# Swapping side chains on a nanobody against a WXG100 protein

The target is a WXG100 family type VII secretion target from Mycobacteroides, possibly a single domain of it.

Target sequence: MAERSYDLDAMQEHIDFLTKQIESLTDQAKNVERTAEGVLSQYEGQGAEKFMEASAEWRTKFAQHLESLGALRDRIKITHGNYLDARTKNREMFPGA

Starting nanobody, numbered sequentially along the chain: QVQLQESGGGLVQAGGSLRLSCAVSGSGFDIFVNDWYRQAPGKQRELVASLLSTSGAFYADSVKGRFTITRDNAKNTVYLQMNSLKPEDTAVYYCHAIILRTGPDSGVYQYWGQGTQVTVSS

Modelled complex:
Amino acid sequence: MAERSYDLDAMQEHIDFLTKQIESLTDQAKNVERTAEGVLSQYEGQGAEKFMEASAEWRTKFAQHLESLGALRDRIKITHGNYLDARTKNREMFPGA
Amino acid sequence: QVQLQESGGGLVQAGGSLRLSCAVSGSGFDIFVNDWYRQAPGKQRELVASLLSTSGAFYADSVKGRFTITRDNAKNTVYLQMNSLKPEDTAVYYCHAIILRTGPDSGVYQYWGQGTQVTVSS
């Protein structure tokens, strides 16, 4: 049976990477929203309403995607903490043995 | 934790006015977008008004000129002033917020209110 070593540093690196990716995507969403606001402030009528609706739909779906990435990051955080706890309990269960 | 609390719905005669409120509770976030949606029986939820950032307010054509969305940043409360109401405006109105958090819980989160009924009688 292969020995499995927990790579807690790699888990932390994944958490950090996802956090940075979420921040970067959030900044991109702000830029898209600013562009959409600029377009909408200059136009009226049926085309502007359809653009407003499409932009809102995009934002909602984008937010759902970012929520899923955040949930993945948070799940890795929980798993990381559980492995740390398990390692600590194993050391404490048989001290000096 | 973030919660949206809607209020101000009710029964009103055609031509009347209502003001909906949506209070966003909690701290440690910035509100990125506030929207109002509505859903009439048997129909899909539709966008009524969007307040983008702090400055851009945009409306569906069916309500433009009659509805106004505003936000009180000190109270984290968004309002929908509805004037010249028509029977076609009858629906459950939902507040929607997209928020941004920083720090260890950084991310983008969206929240929906439970809805408030608006009924416009002829």

All structures and effects reported here come from computer predictions of the interface rather than from measurements.

## Step 1: F58Y

The binder's Phe58, in CDR2, rested against the target's Glu37, Leu40 and Met52. Swapping it for tyrosine made predicted binding far weaker, so the starting design remained the template. The variant could not be placed reliably on the target, perhaps because the site had no room for an added hydroxyl.

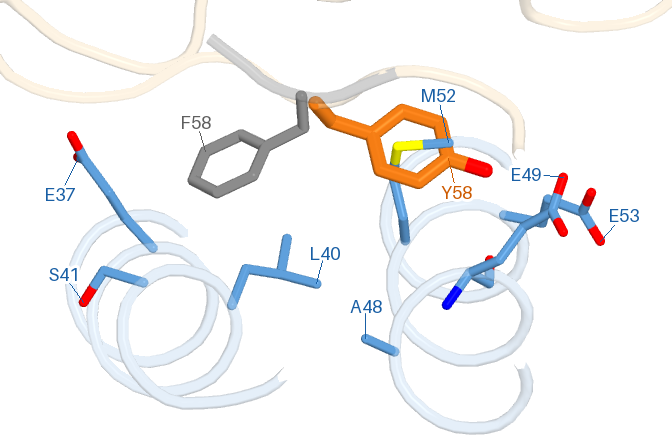
F58Y overlaid on the template's pose near Glu37, Leu40 and Met52, with the old side chain gray, the new one orange and target residues blue. In every panel, a dashed line is a polar contact in that particular model; only those that persist from model to model count as bonds in the text.

## Step 2: S53R

Ser53 in CDR2, which only grazed the target's Glu37, became arginine. The modelled interface deteriorated, and the swap was dropped. Arg53 made a backbone hydrogen bond to Glu37 but lay close to the target's Arg34, and the binder's Phe58 lost its packing against Glu37. Repulsion between the arginines may have outweighed the new bond.

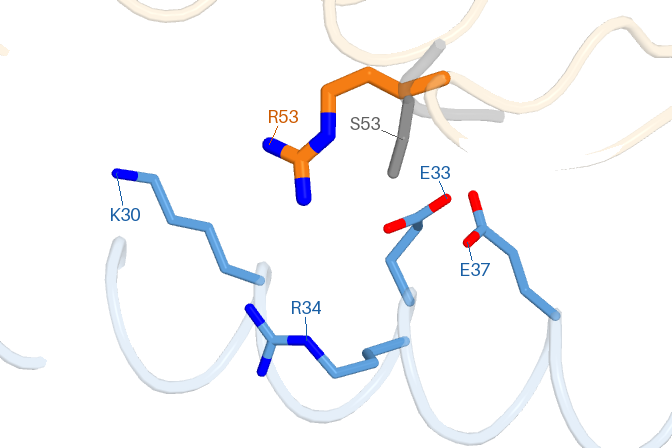
S53R with target residues Lys30, Glu33, Arg34 and Glu37.

## Step 3: Y59F

This swap removed the hydroxyl from CDR2's Tyr59, which lightly touched the target's Met52. Predicted binding improved, and the variant became the template.

Phe59 touched Met52 just as lightly. The gains lay elsewhere: the binder's framework Leu47 now met the target's Glu53 and Ala56, and His96 in CDR3 met its Thr60. The benefit was probably indirect, through a small change in how the nanobody sat.

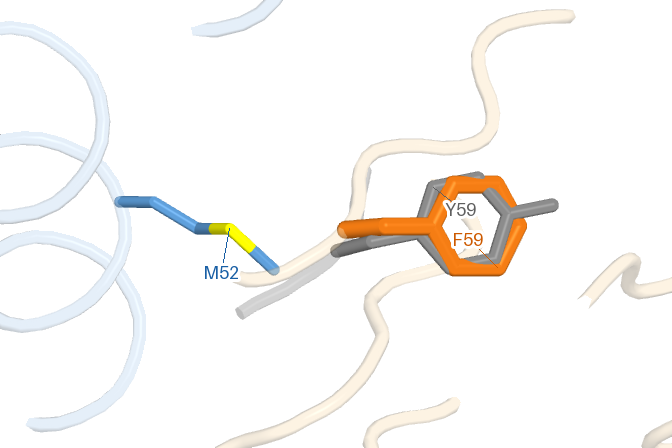
Y59F beside the target's Met52.

## Step 4: F58L

Leucine replaced the binder's Phe58, whose ring spanned the target's Glu37, Leu40 and Met52. The modelled interaction got much weaker, and the template stood.

Leu58 kept Leu40 and Met52 but lost Glu37, which the binder's Ser55 now pressed against. The contacts gained in step 3 also vanished. A smaller hydrophobic side chain apparently could not stand in for the ring.

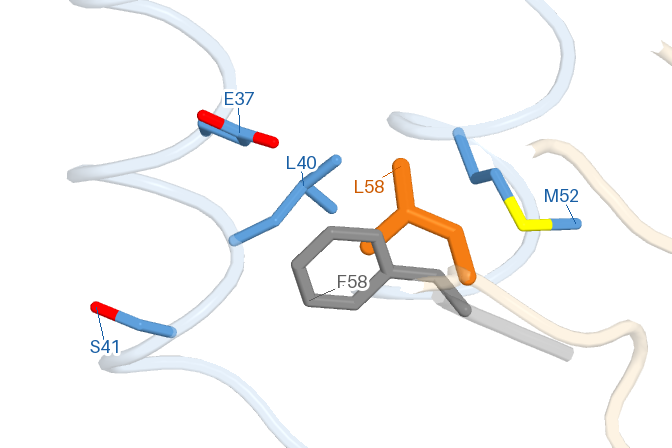
F58L with target residues Glu37, Leu40, Ser41 and Met52.

## Step 5: F58E

The same Phe58, lying against the target's Glu37, Leu40 and Met52, was swapped for glutamate. This variant was expected to be a far weaker binder and was set aside. Like leucine, Glu58 kept only Leu40 and Met52. A charge is a poor partner for those nonpolar residues, but the leucine result suggests that losing the ring was costly in itself.

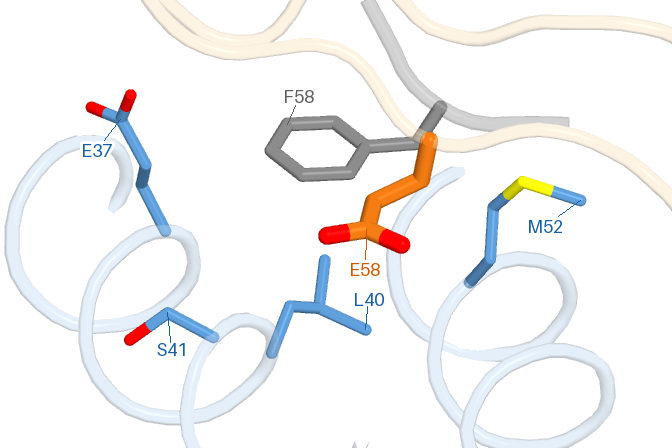
F58E with target residues Glu37, Leu40, Ser41 and Met52.

## Step 6: H96S

The binder's His96, which leaned on the target's Thr60, was shortened to serine. Predicted binding was reduced, so histidine stayed.

Ser96 made no lasting contact and was probably too short to reach. The binder's Gln110 traded its hydrogen bond to the Thr60 backbone for packing and a different hydrogen bond with that residue, and lost contact with the target's Ala63.

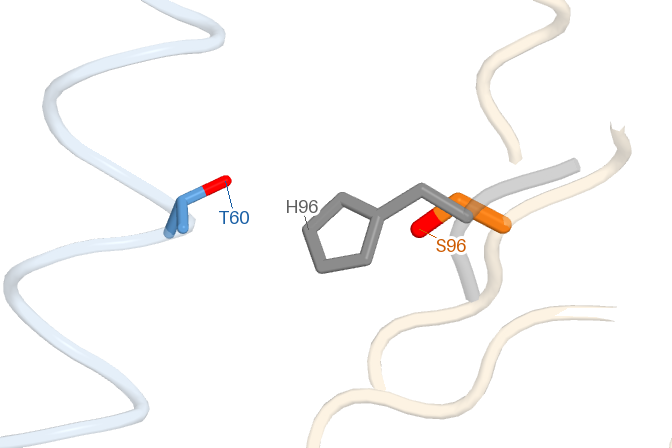
H96S beside the target's Thr60.

## Step 7: G56N

Gly56 in CDR2, whose backbone hydrogen-bonded to the target's Glu37, became asparagine. Predicted binding was essentially unchanged, and the template was retained. Asn56 lost the bond and only brushed the target's Glu37 and Ser41, suggesting that this bond was dispensable.

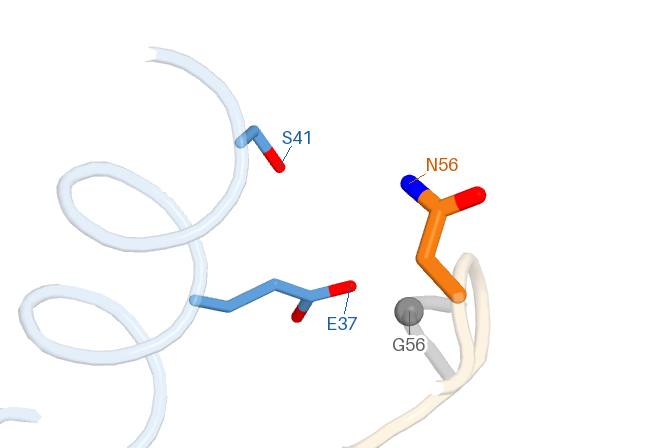
G56N with target residues Glu37 and Ser41.

## Step 8: G56K

Lysine was next to replace the binder's Gly56, with its backbone bond to the target's Glu37. The modelled interaction stayed about as strong, and glycine was kept. Lys56 and the binder's Thr54 both settled against Glu37, but no salt bridge appeared despite the opposite charges. The position seemed tolerant of larger side chains without profiting from them.

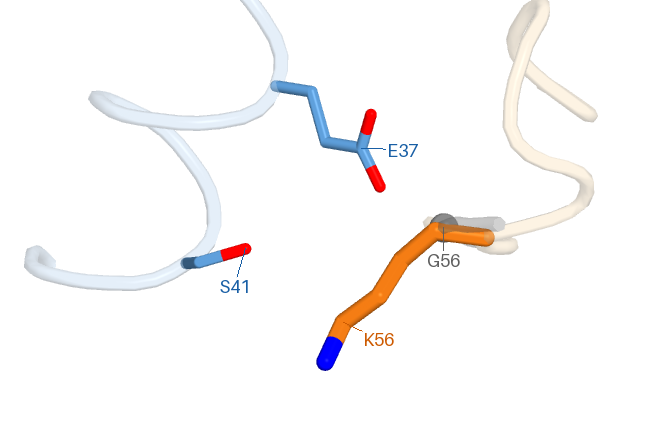
G56K with target residues Glu37 and Ser41.

## Step 9: F58Y

Tyrosine again replaced the binder's Phe58 against the target's Glu37, Leu40 and Met52, this time with Phe59 next door. The modelled interface deteriorated sharply, and the swap was discarded. Once more, no dependable binding arrangement emerged. With leucine and glutamate also disfavored, the site appeared closely matched to phenylalanine's size and shape.

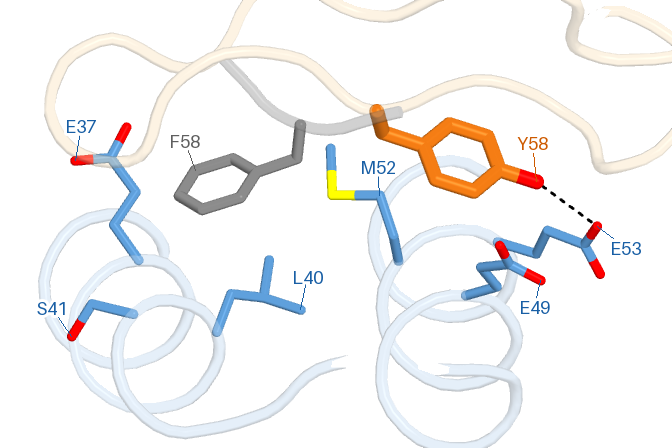
F58Y among target residues including Glu37, Leu40 and Met52.

## Step 10: L52I

Leu52 in CDR2, in contact with the target's Glu37, was swapped for its isomer isoleucine. Predicted binding was much weaker, and leucine stayed.

Ile52 lay against the target's Glu33 instead, and the binder's Gly56 lost its bond to Glu37. That loss had been tolerated in step 7, so the likelier cause was isoleucine's shape, which branches closer to the backbone.

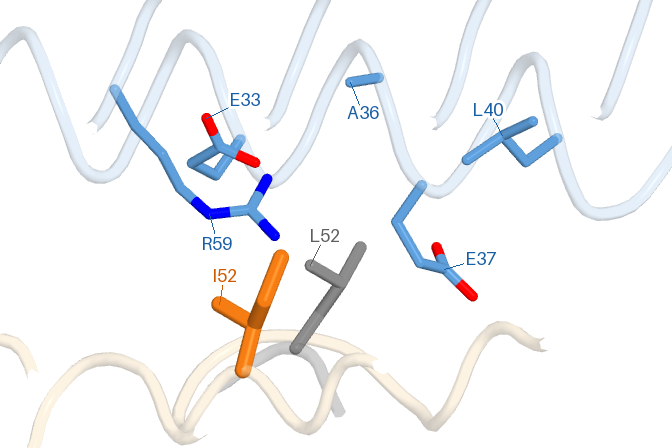
L52I with target residues Glu33, Ala36, Glu37, Leu40 and Arg59.

## Step 11: S50G

Ser50 in CDR2, in marginal contact with the target's Met52 and Arg59, became glycine. The result was expected to be a much weaker binder and was not kept. Its position on the target was uncertain. Such faint contacts do not explain the drop, though glycine may have loosened the start of CDR2.

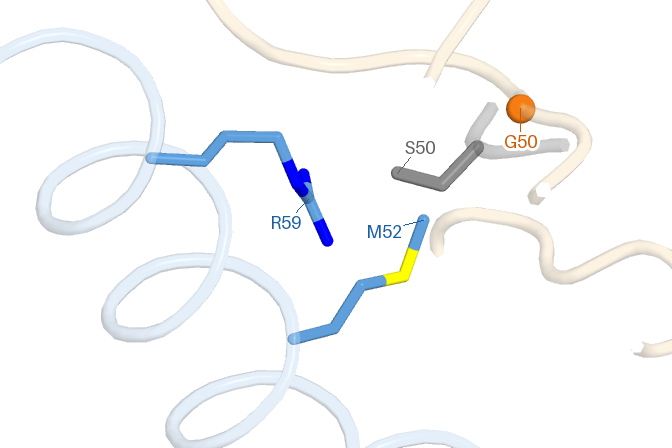
S50G overlaid on the template's pose, with target residues Met52 and Arg59.

## Step 12: F59V

Valine replaced the binder's Phe59, which skimmed the target's Met52. Predicted binding was reduced, and the template kept phenylalanine.

Val59 had no persistent target contact. The binder's Phe58 gained the target's Glu49 but lost Glu37, while its Leu47 lost Ala56. A ring at position 59, best without a hydroxyl, may help position these binder residues.

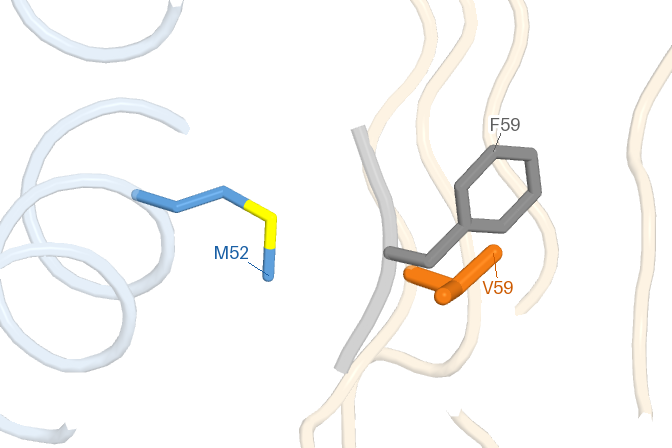
F59V beside the target's Met52.

## Step 13: H96N

Asparagine took the place of the binder's His96, which sat against the target's Thr60. The modelled interface held roughly steady, and the template stayed as it was.

Asn96 kept a faint touch on Thr60. The binder's Gln110 also nestled against Thr60, and its Thr54 gained a backbone hydrogen bond to the target's Glu37. Being longer than serine, asparagine may have filled just enough space.

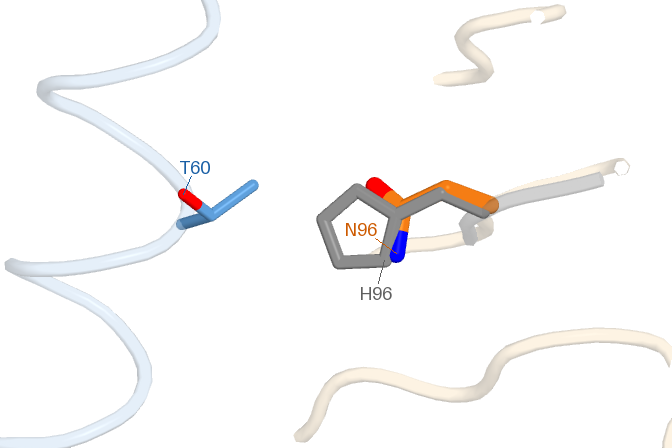
H96N beside the target's Thr60.

## Step 14: S55F

Ser55 in CDR2, hydrogen-bonded to the target's Glu37 in the template, became phenylalanine. The modelled interaction got far weaker, and the swap was left behind. No trustworthy placement was found for the variant. The ring could not make serine's hydrogen bond and may also have crowded the target helix.

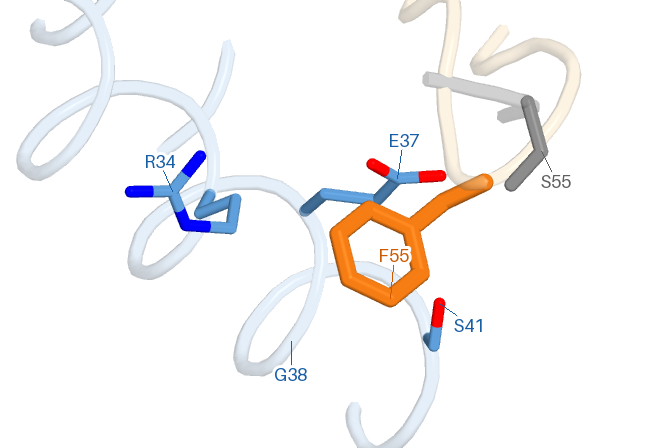
S55F overlaid on the template's pose, with target residues Arg34, Glu37, Gly38 and Ser41.

## Step 15: S106P

Ser106 in CDR3, which hydrogen-bonded to the target's Arg73 through both backbone and side chain, became proline. Predicted binding was stronger, and this variant took over as the template.

Pro106 kept the backbone bond and added packing against the target's Thr19 and Glu23. The binder's Asp105 formed a salt bridge with the target's Lys77, while backbone bonds from its Pro104 to Lys77 and its Gln110 to Glu67 disappeared. Proline may have stiffened the loop in a suitable shape while adding nonpolar contact.

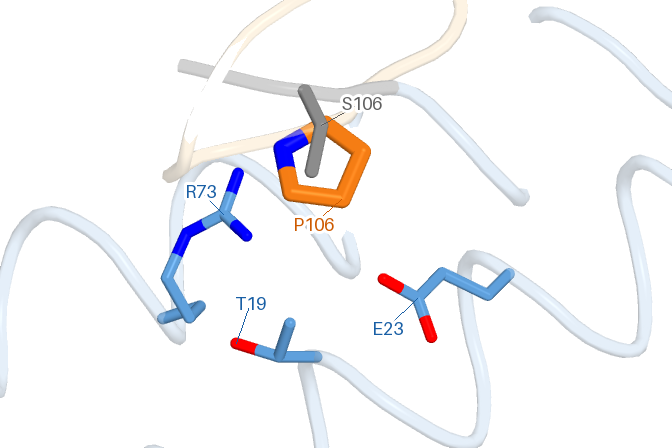
S106P with target residues Thr19, Glu23 and Arg73.

## Step 16: V108K

Val108 in CDR3, tucked against the target's Thr26, Ala63 and Leu66, was swapped for lysine. Predicted binding was greatly reduced, so valine stayed. The variant's placement was unresolved, but a long, charged side chain probably fitted poorly in this largely nonpolar patch.

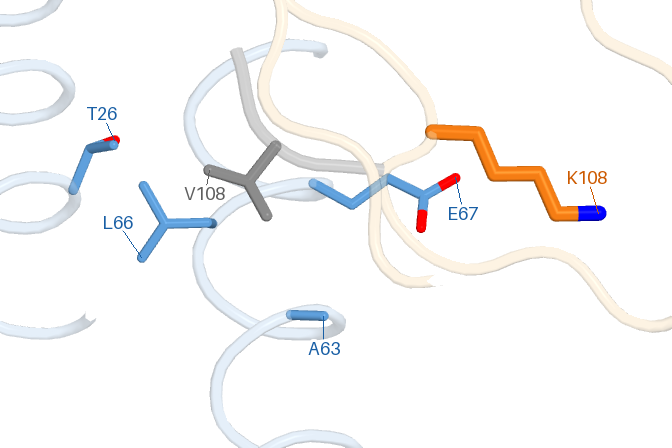
V108K overlaid on the template's pose, with target residues Thr26, Ala63, Leu66 and Glu67.

## The best design and what the target wants

The best design carried Y59F and S106P. Its predicted binding was far stronger than that of the starting nanobody, with moderate confidence in the modelled interface.

Final sequence: QVQLQESGGGLVQAGGSLRLSCAVSGSGFDIFVNDWYRQAPGKQRELVASLLSTSGAFFADSVKGRFTITRDNAKNTVYLQMNSLKPEDTAVYYCHAIILRTGPDPGVYQYWGQGTQVTVSS

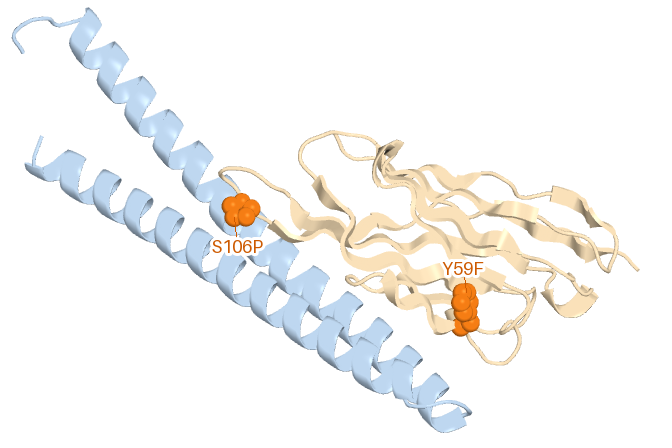
The final complex, with the target pale blue, the binder pale orange and the side chains that differ from the start as orange spheres.

In CDR2, the predictions favor phenylalanine at 58 against the target's Glu37, Leu40 and Met52, with leucine at 52 and serine at 55 beside Glu37. They also favor serine at 50 and phenylalanine at 59, probably as supports. Position 56 tolerated asparagine and lysine.

In CDR3, they favor a compact nonpolar residue at 108 against the target's Thr26, Ala63 and Leu66, proline at 106 by Thr19, Glu23 and Arg73, and histidine or asparagine at 96 by Thr60. The final model also held salt bridges from the binder's Asp35 and Asp105 to the target's Arg59 and Lys77, respectively, though neither aspartate was swapped.

The predictions argue against arginine at 53 near the target's Arg34, a bulky ring at 55, lysine at 108, and shrinking 50, 59 or 96 to glycine, valine or serine, respectively. Even conservative swaps at 52 and 58 were strongly disfavored, suggesting that exact shape matters there.